Mutating a nanobody against ribosomal protein uS15

The target, bacterial small ribosomal subunit protein uS15: MALDTAKKQEIIAKYSRGENDTGSTEVQVALITERIKYLTDHLKTNKKDHSSRLGLLKLVGQRRRLMRYLRKVDLGRWNIIKSDMGIRN

The starting nanobody: QVQLVESGGGLVQAGGTLKLSCAASGSISSFKVMAWYRQAPGKQRELVASITRGGKPAYADSVKGRFTISKDNAENTLYLRMNSLKPEDTAVYYCKAVEFARGEYYDYWGQGTQVTVSS

The two are predicted to dock like this:
Amino acid sequence: MALDTAKKQEIIAKYSRGENDTGSTEVQVALITERIKYLTDHLKTNKKDHSSRLGLLKLVGQRRRLMRYLRKVDLGRWNIIKSDMGIRN
Amino acid sequence: QVQLVESGGGLVQAGGTLKLSCAASGSISSFKVMAWYRQAPGKQRELVASITRGGKPAYADSVKGRFTISKDNAENTLYLRMNSLKPEDTAVYYCKAVEFARGEYYDYWGQGTQVTVSS
Repeated sequence: MALDTAKKQEIIAKYSRGENDTGSTEVQVALITERIKYLTDHLKTNKKDHSSRLGLLKLVGQRRRLMRYLRKVDLGRWNIIKSDMGIRN
Repeated sequence: QVQLVESGGGLVQAGGTLKLSCAASGSISSFKVMAWYRQAPGKQRELVASITRGGKPAYADSVKGRFTISKDNAENTLYLRMNSLKPEDTAVYYCKAVEFARGEYYDYWGQGTQVTVSS
């Protein structure tokens, strides 16, 4: 399910760094994290939805790659986002 | 530490209008985003509307065209004007604000104000 426009704007506004060329990694991670939460809840009541389960695994992999990138380029930003969103290694 | 206090809720007939207010204990001009959420009995809390620091609003589909979010930085107050109210708008309405300070994100929530729409 696509995020509601208002919720998407709230997430973007929260994690935006306020510049055109920056902050997009944090925003991407935050949007992916919300989609992961949605699919995780969906699968609690739809245990045999294998398509959604594969989608969830893809999102988790995408988030892991973005977090690895962020850690390489800016450890401080990585620490802040990891802590705020409760992301495990 | 910011406190948010909602007011303006009450009982109104279908088709009616209410204006909710959310007074902040400090300046709202630096908040990254402010929002209204609502929670109906037996349902999960849902986003109703959000407004960015620069004043750009966005709305849930269920309230577009009927609700208007706004804020007044001078009065440190967030508003939700609700027109054409329906019984399904009955819920506790919550104010939310997001601050980034001292390298951390803080979400602040009010305690809520009840809106009841009768048929």

The site spans the target's helical residues A6, K7, Q9, E10, A13, K14, Y15, I80, I81 and D84, and loop residues D4, S16, G18 and E19. Numbering is sequential along each chain, not by an antibody scheme. All structures and binding effects here are computed, not measured.

Initially, the binder's framework Y37 hydrogen-bonds to target K7 and E10, while L47 lies against that helix. Binder K32 and V33 (CDR1) and V98 and Y105 (CDR3) surround target K14. Every mutation is in the binder, made on the best design so far, called the parent sequence.

Trial 1. Are T52D and G54Y (CDR2) with G103K (CDR3) likely to reinforce the interaction?

Prediction: Yes, likely reinforced. G54 had no stable contact, whereas Y54 rests against target E19 and hydrogen-bonds to its backbone. K103 leans on target I80, which glycine only grazed. These larger side chains plausibly outweigh the losses: D52 gives up threonine's contact with target Q9, and binder S50 and K56 lose their hydrogen bonds to the target. All three mutations enter the parent sequence.

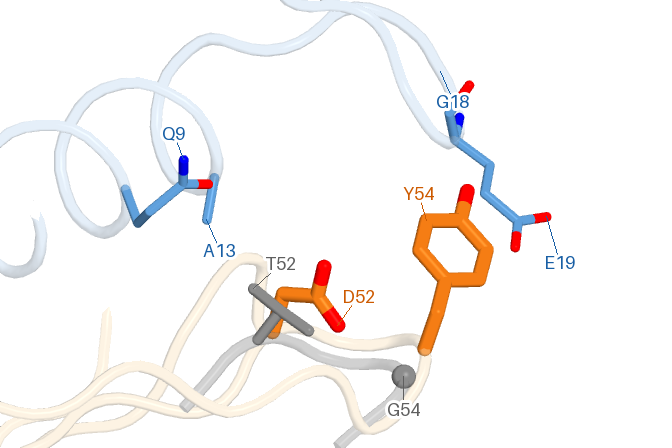
G54Y and T52D near target Q9, A13, G18 and E19, with old side chains gray, new ones orange and target residues blue. Dashes in these pictures mark polar contacts in a single prediction; a bond that most other predictions lack is treated as absent in the text.

Trial 2. What verdict would you give Y54H, K96H and K103V?

Prediction: Strongly unfavourable, so the parent stays. No reliable complex emerges, leaving only the old contacts to reason from. In CDR3, K96 formed a salt bridge with target E10, which a shorter, mostly neutral histidine is unlikely to keep. The residues meeting target E19 and I80 also shrink.

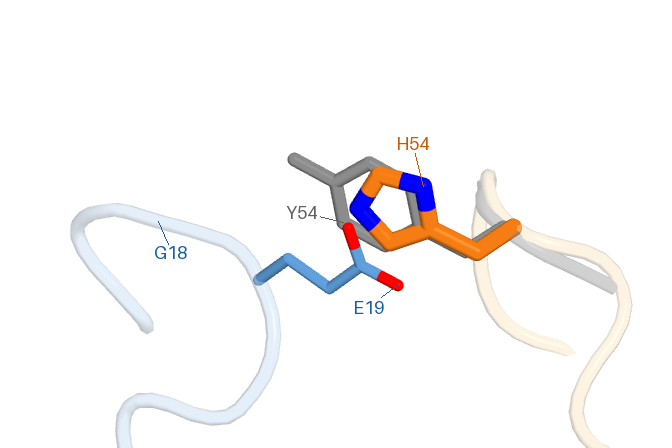
Y54H overlaid on the parent's pose, near target G18 and E19.

Trial 3. Which binds more tightly, the parent or a variant with Y54K, Y59I (CDR2) and K96H?

Prediction: The parent, by far. K54 trades tyrosine's backbone hydrogen bond for a salt bridge with target E19, and position 59 still just brushes target A6. H96 loses the bridge to target E10, and binder Y37 and L47 no longer press against that glutamate, suggesting that E10 anchors the interface.

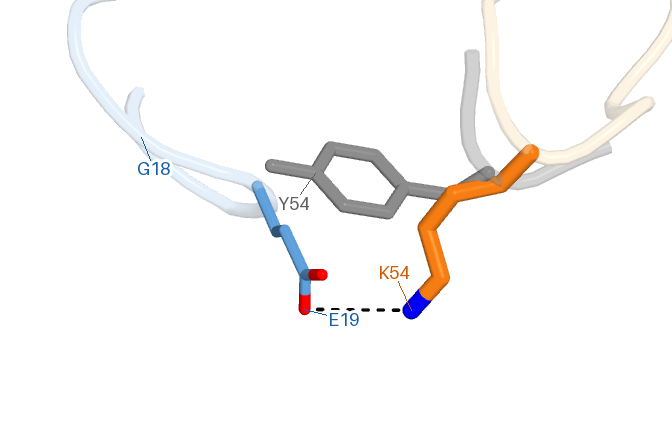
Y54K beside target G18 and E19.

Trial 4. Are K32N, K96N and Y105F likely to reinforce the interaction?

Prediction: No, likely badly undermined, with no dependable binding mode. Asparagine cannot supply K96's charge to target E10 and is shorter than K32, which lay along target K14 and hydrogen-bonded to the S16 backbone. F105 keeps the ring that met target K14, Y15, I80 and D84, but not its hydroxyl.

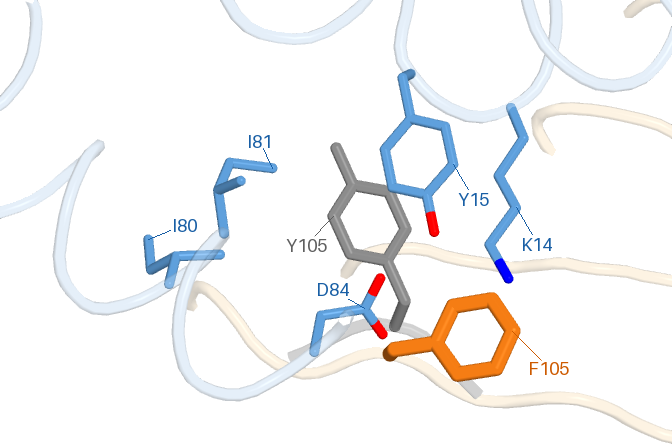
Y105F overlaid on the parent's pose, among target K14, Y15, I80, I81 and D84.

Trial 5. What is your verdict on Y54T, K103Y and D107N (CDR3)?

Prediction: Binding drops sharply, and the variant's placement is uncertain. T54 removes the ring at target E19, Y103 puts a bulky one near target I80, and N107 removes the charge that paired with target K14. Their effects cannot be separated.

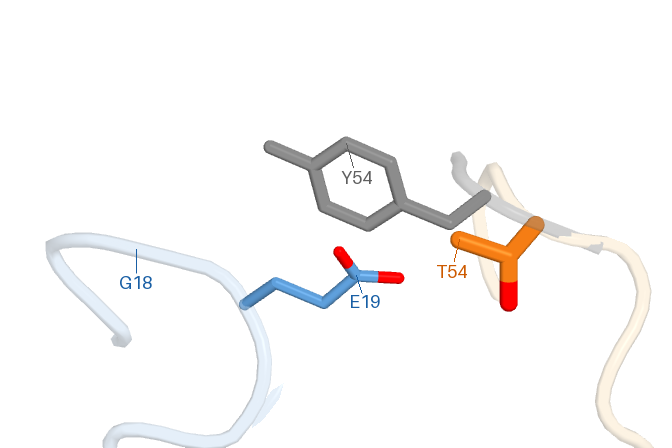
Y54T beside target G18 and E19.

Trial 6. Which binds more tightly, the parent or a variant with K32R, F100L (CDR3) and K103G?

Prediction: Neither; they look equivalent, and the parent is kept. R32 preserves lysine's contacts and adds a hydrogen bond to the target's K14 backbone. L100 and G103 largely withdraw from target I80, and binder V33 loses touch with target E10. Either these contacts matter little or the arginine compensates.

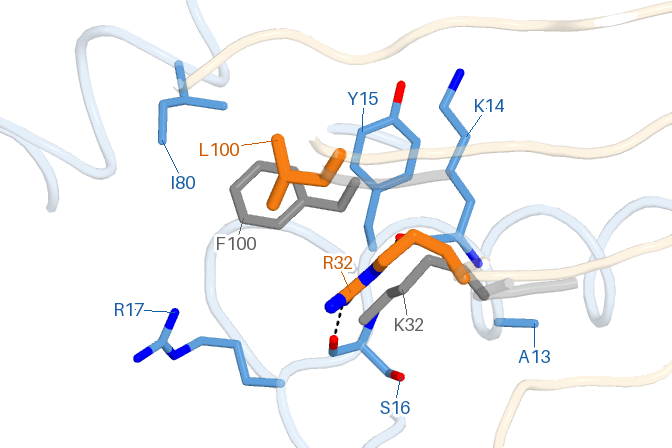
K32R and F100L near target K14, S16 and I80.

Trial 7. Are Y54E, K96N and Y105K likely to reinforce the interaction?

Prediction: No, likely severely undermined, and no trustworthy pose is found. Charge may explain it: E54 would face the target's acidic E19, K105 would approach its basic K14, and N96 cannot form a salt bridge with its E10.

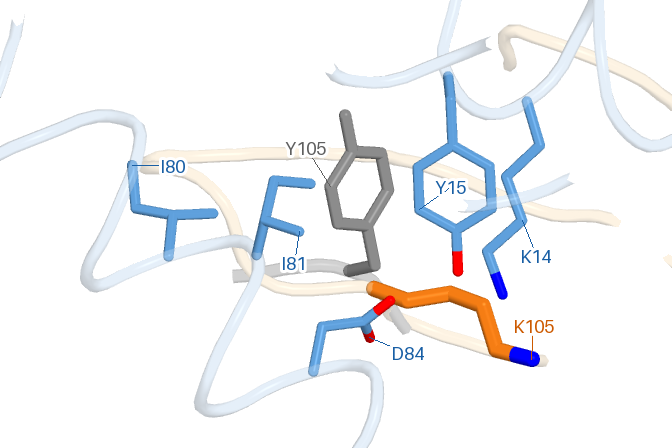
Y105K overlaid on the parent's pose, near target K14, Y15, I80 and D84.

Trial 8. How would you judge V98R, F100M and K103I, all in CDR3?

Prediction: Strongly unfavourable, with no well-defined complex. V98 sat against target K14, where a long, positive arginine could bring crowding and repulsion. M100 and I103 are chemically reasonable neighbours for target I80, so R98 is the natural suspect, though unproven.

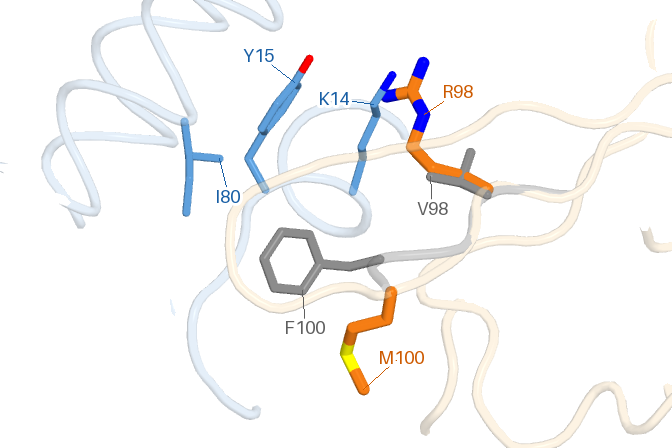
V98R and F100M overlaid on the parent's pose, near target K14, Y15 and I80.

Trial 9. Which binds more tightly, the parent or a variant with K32S, A58M (CDR2) and Y59N?

Prediction: The parent, by a wide margin; the variant cannot be placed reliably. Serine lacks K32's reach along target K14, and methionine may not fit where A58 met target Q9. Y59 hardly met the target, so any effect of N59 is probably indirect.

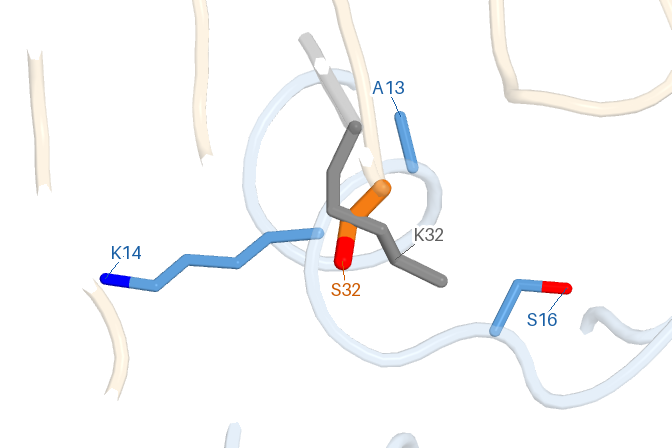
K32S near target A13, K14 and S16.

Trial 10. Are Y59L, K96N and Y105W likely to reinforce the interaction?

Prediction: No, likely greatly weakened, without a credible pose. L59 lies at the margin, and W105 enlarges the ring beside target Y15 and I80. The recurring feature is the loss of K96, the salt-bridge partner of target E10.

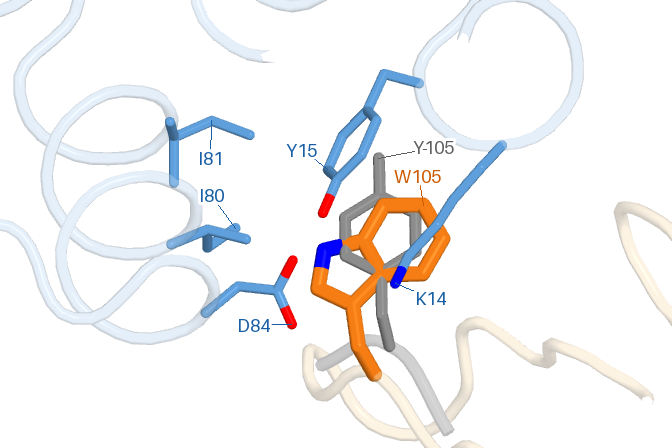
Y105W among target K14, Y15, I80, I81 and D84.

Trial 11. What verdict would you give Y54G, K103G and E104P (CDR3)?

Prediction: Binding falls steeply, and the arrangement is unresolved. The glycines remove the side chains that met target E19 and I80, though G103 was tolerated in trial 6. E104 had no lasting target contact, but proline could distort the loop just before binder Y105.

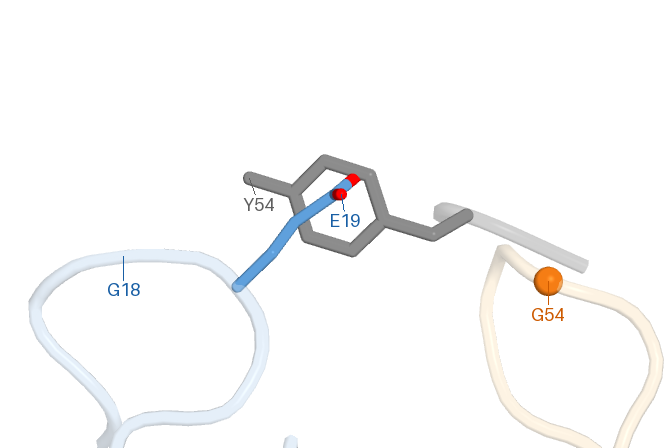
Y54G beside target G18 and E19.

Trial 12. Which binds more tightly, the parent or a variant with V33T, A58G and Y105M?

Prediction: The parent does. The more polar T33 keeps target A13 and K14 but loses E10, and G58 only skims target Q9. M105 no longer reaches target I80, nor does binder K103. Binder S50 and K56 regain hydrogen bonds to target Q9, apparently too little to offset the thinner packing.

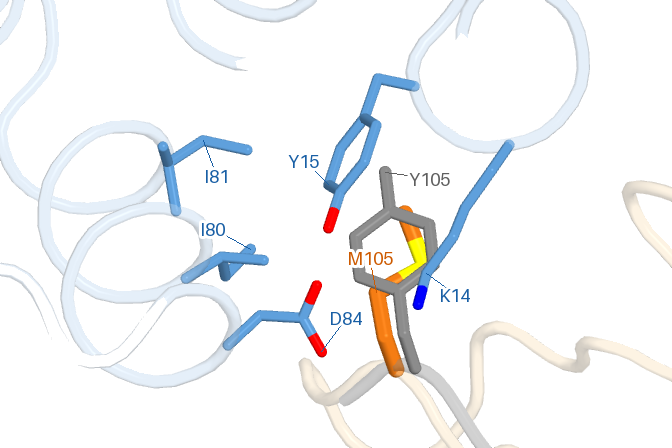
Y105M among target K14, Y15, I80, I81 and D84.

Trial 13. Are D52Y, Y54S and Y105F likely to reinforce the interaction?

Prediction: No, likely undermined. D52 scarcely reached target A13, whereas Y52 covers target Q9, A13 and E19, and F105 keeps tyrosine's neighbours. S54 hydrogen-bonds to target E19 but loses the ring's packing and backbone bond. That loss, or the missing hydroxyl at 105, may outweigh the added coverage.

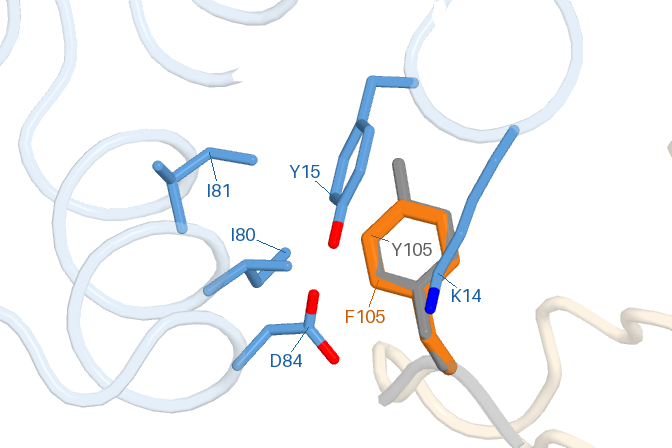
Y105F among target K14, Y15, I80, I81 and D84.

Trial 14. What is your verdict on Y54T, Y59G and Y105K?

Prediction: Strongly unfavourable, with no convincing complex. The rings facing target E19 and Y15 both go, and K105 again brings positive charge toward target K14. G59 may also loosen the binder's own structure.

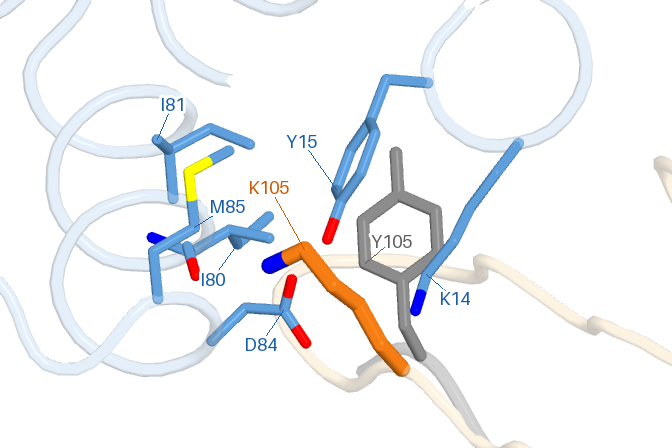
Y105K overlaid on the parent's pose, near target K14, Y15, I80 and D84.

Trial 15. Which binds more tightly, the parent or a variant with Y54R, A58V and Y59W?

Prediction: The parent does. V58 contacts target A6 as well as Q9, and W59 remains peripheral. R54 forms a salt bridge with target E19 but loses the backbone hydrogen bond. Together with trial 3, this hints that charge pairing here cannot replace tyrosine's fit.

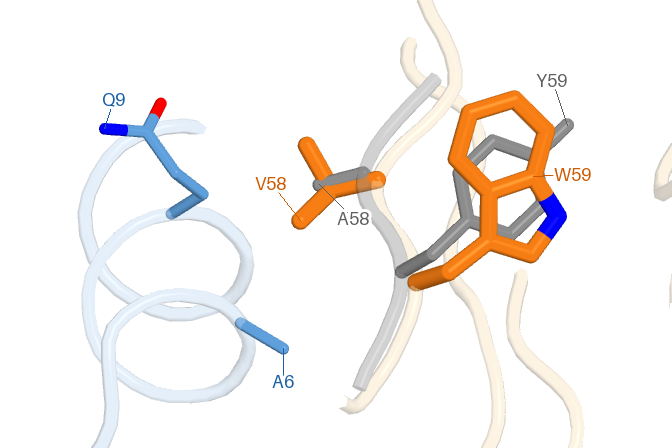
A58V and Y59W near target A6 and Q9.

Trial 16. Are S50D (CDR2), K96W and F100L likely to reinforce the interaction?

Prediction: No, likely heavily undermined, and the pose is unreliable. S50 lay at the edge of target E10, so D50 would set acid beside acid just as W96 removes the balancing positive charge. L100, near target I80, was tolerated in trial 6.

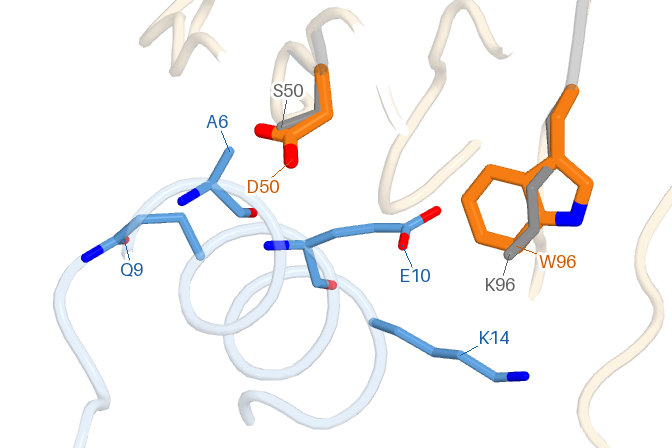
S50D and K96W overlaid on the parent's pose, near target A6, Q9, E10 and K14.

Trial 17. How would you judge S50A, Y59I and D107E?

Prediction: Favourable; binding goes up, and all three are kept. A50 settles against target E10, which serine only grazed, while I59 stays marginal to target A6. E107 loses the salt bridge to target K14, so that pairing appears dispensable. Dropping a poorly paired hydroxyl at 50 may help, but the contacts do not fully explain the gain.

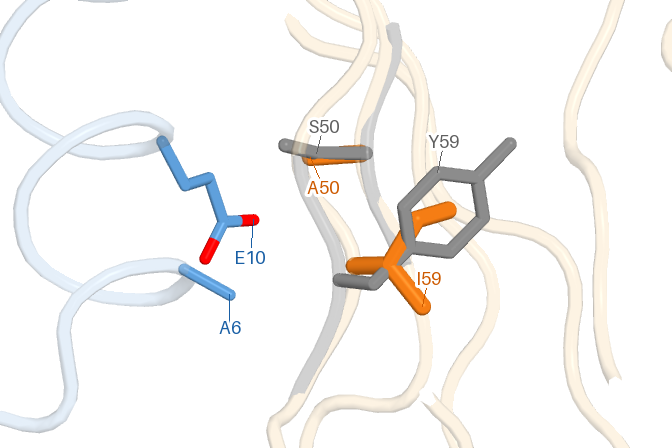
S50A and Y59I near target A6 and E10.

The best design carries S50A, T52D, G54Y, Y59I, G103K and D107E, and is predicted to bind far better than the start, with a confidently modelled interface.

Its sequence: QVQLVESGGGLVQAGGTLKLSCAASGSISSFKVMAWYRQAPGKQRELVAAIDRYGKPAIADSVKGRFTISKDNAENTLYLRMNSLKPEDTAVYYCKAVEFARKEYYEYWGQGTQVTVSS

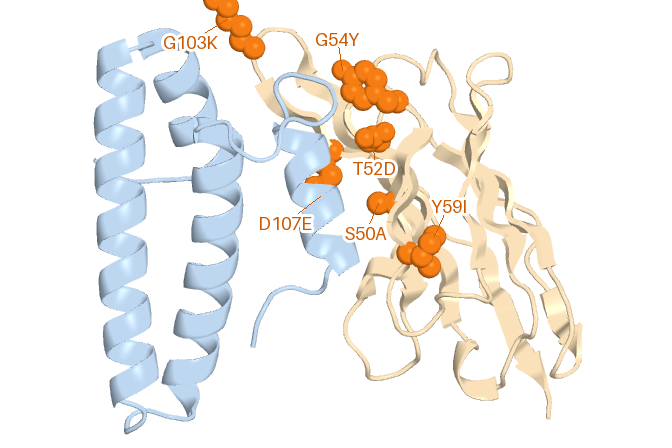
The final complex, with the target pale blue, the binder pale orange and side chains that differ from the start as orange spheres.

What does this target want? Since mutations came in groups, each preference is an inference. The predictions favour surrounding target E10 with a lysine at binder position 96, hydrogen-bonding Y37, and nonpolar V33, L47 and A50. They favour tyrosine at 54 against the target's G18–E19 loop, and tyrosine at 105 against its K14, Y15, I80 and D84. Target K14 suits compact V98 and a long lysine or arginine at 32, while target A6 and Q9 suit alanine at 58. The binder's contacts from 100 and 103 to target I80, and its salt bridge from 107, look more negotiable.

The predictions argue against replacing binder K96, Y54 or Y105, shortening K32, placing acids beside target E10 or E19, putting positive charge at 98 or 105 next to target K14, and introducing proline at 104.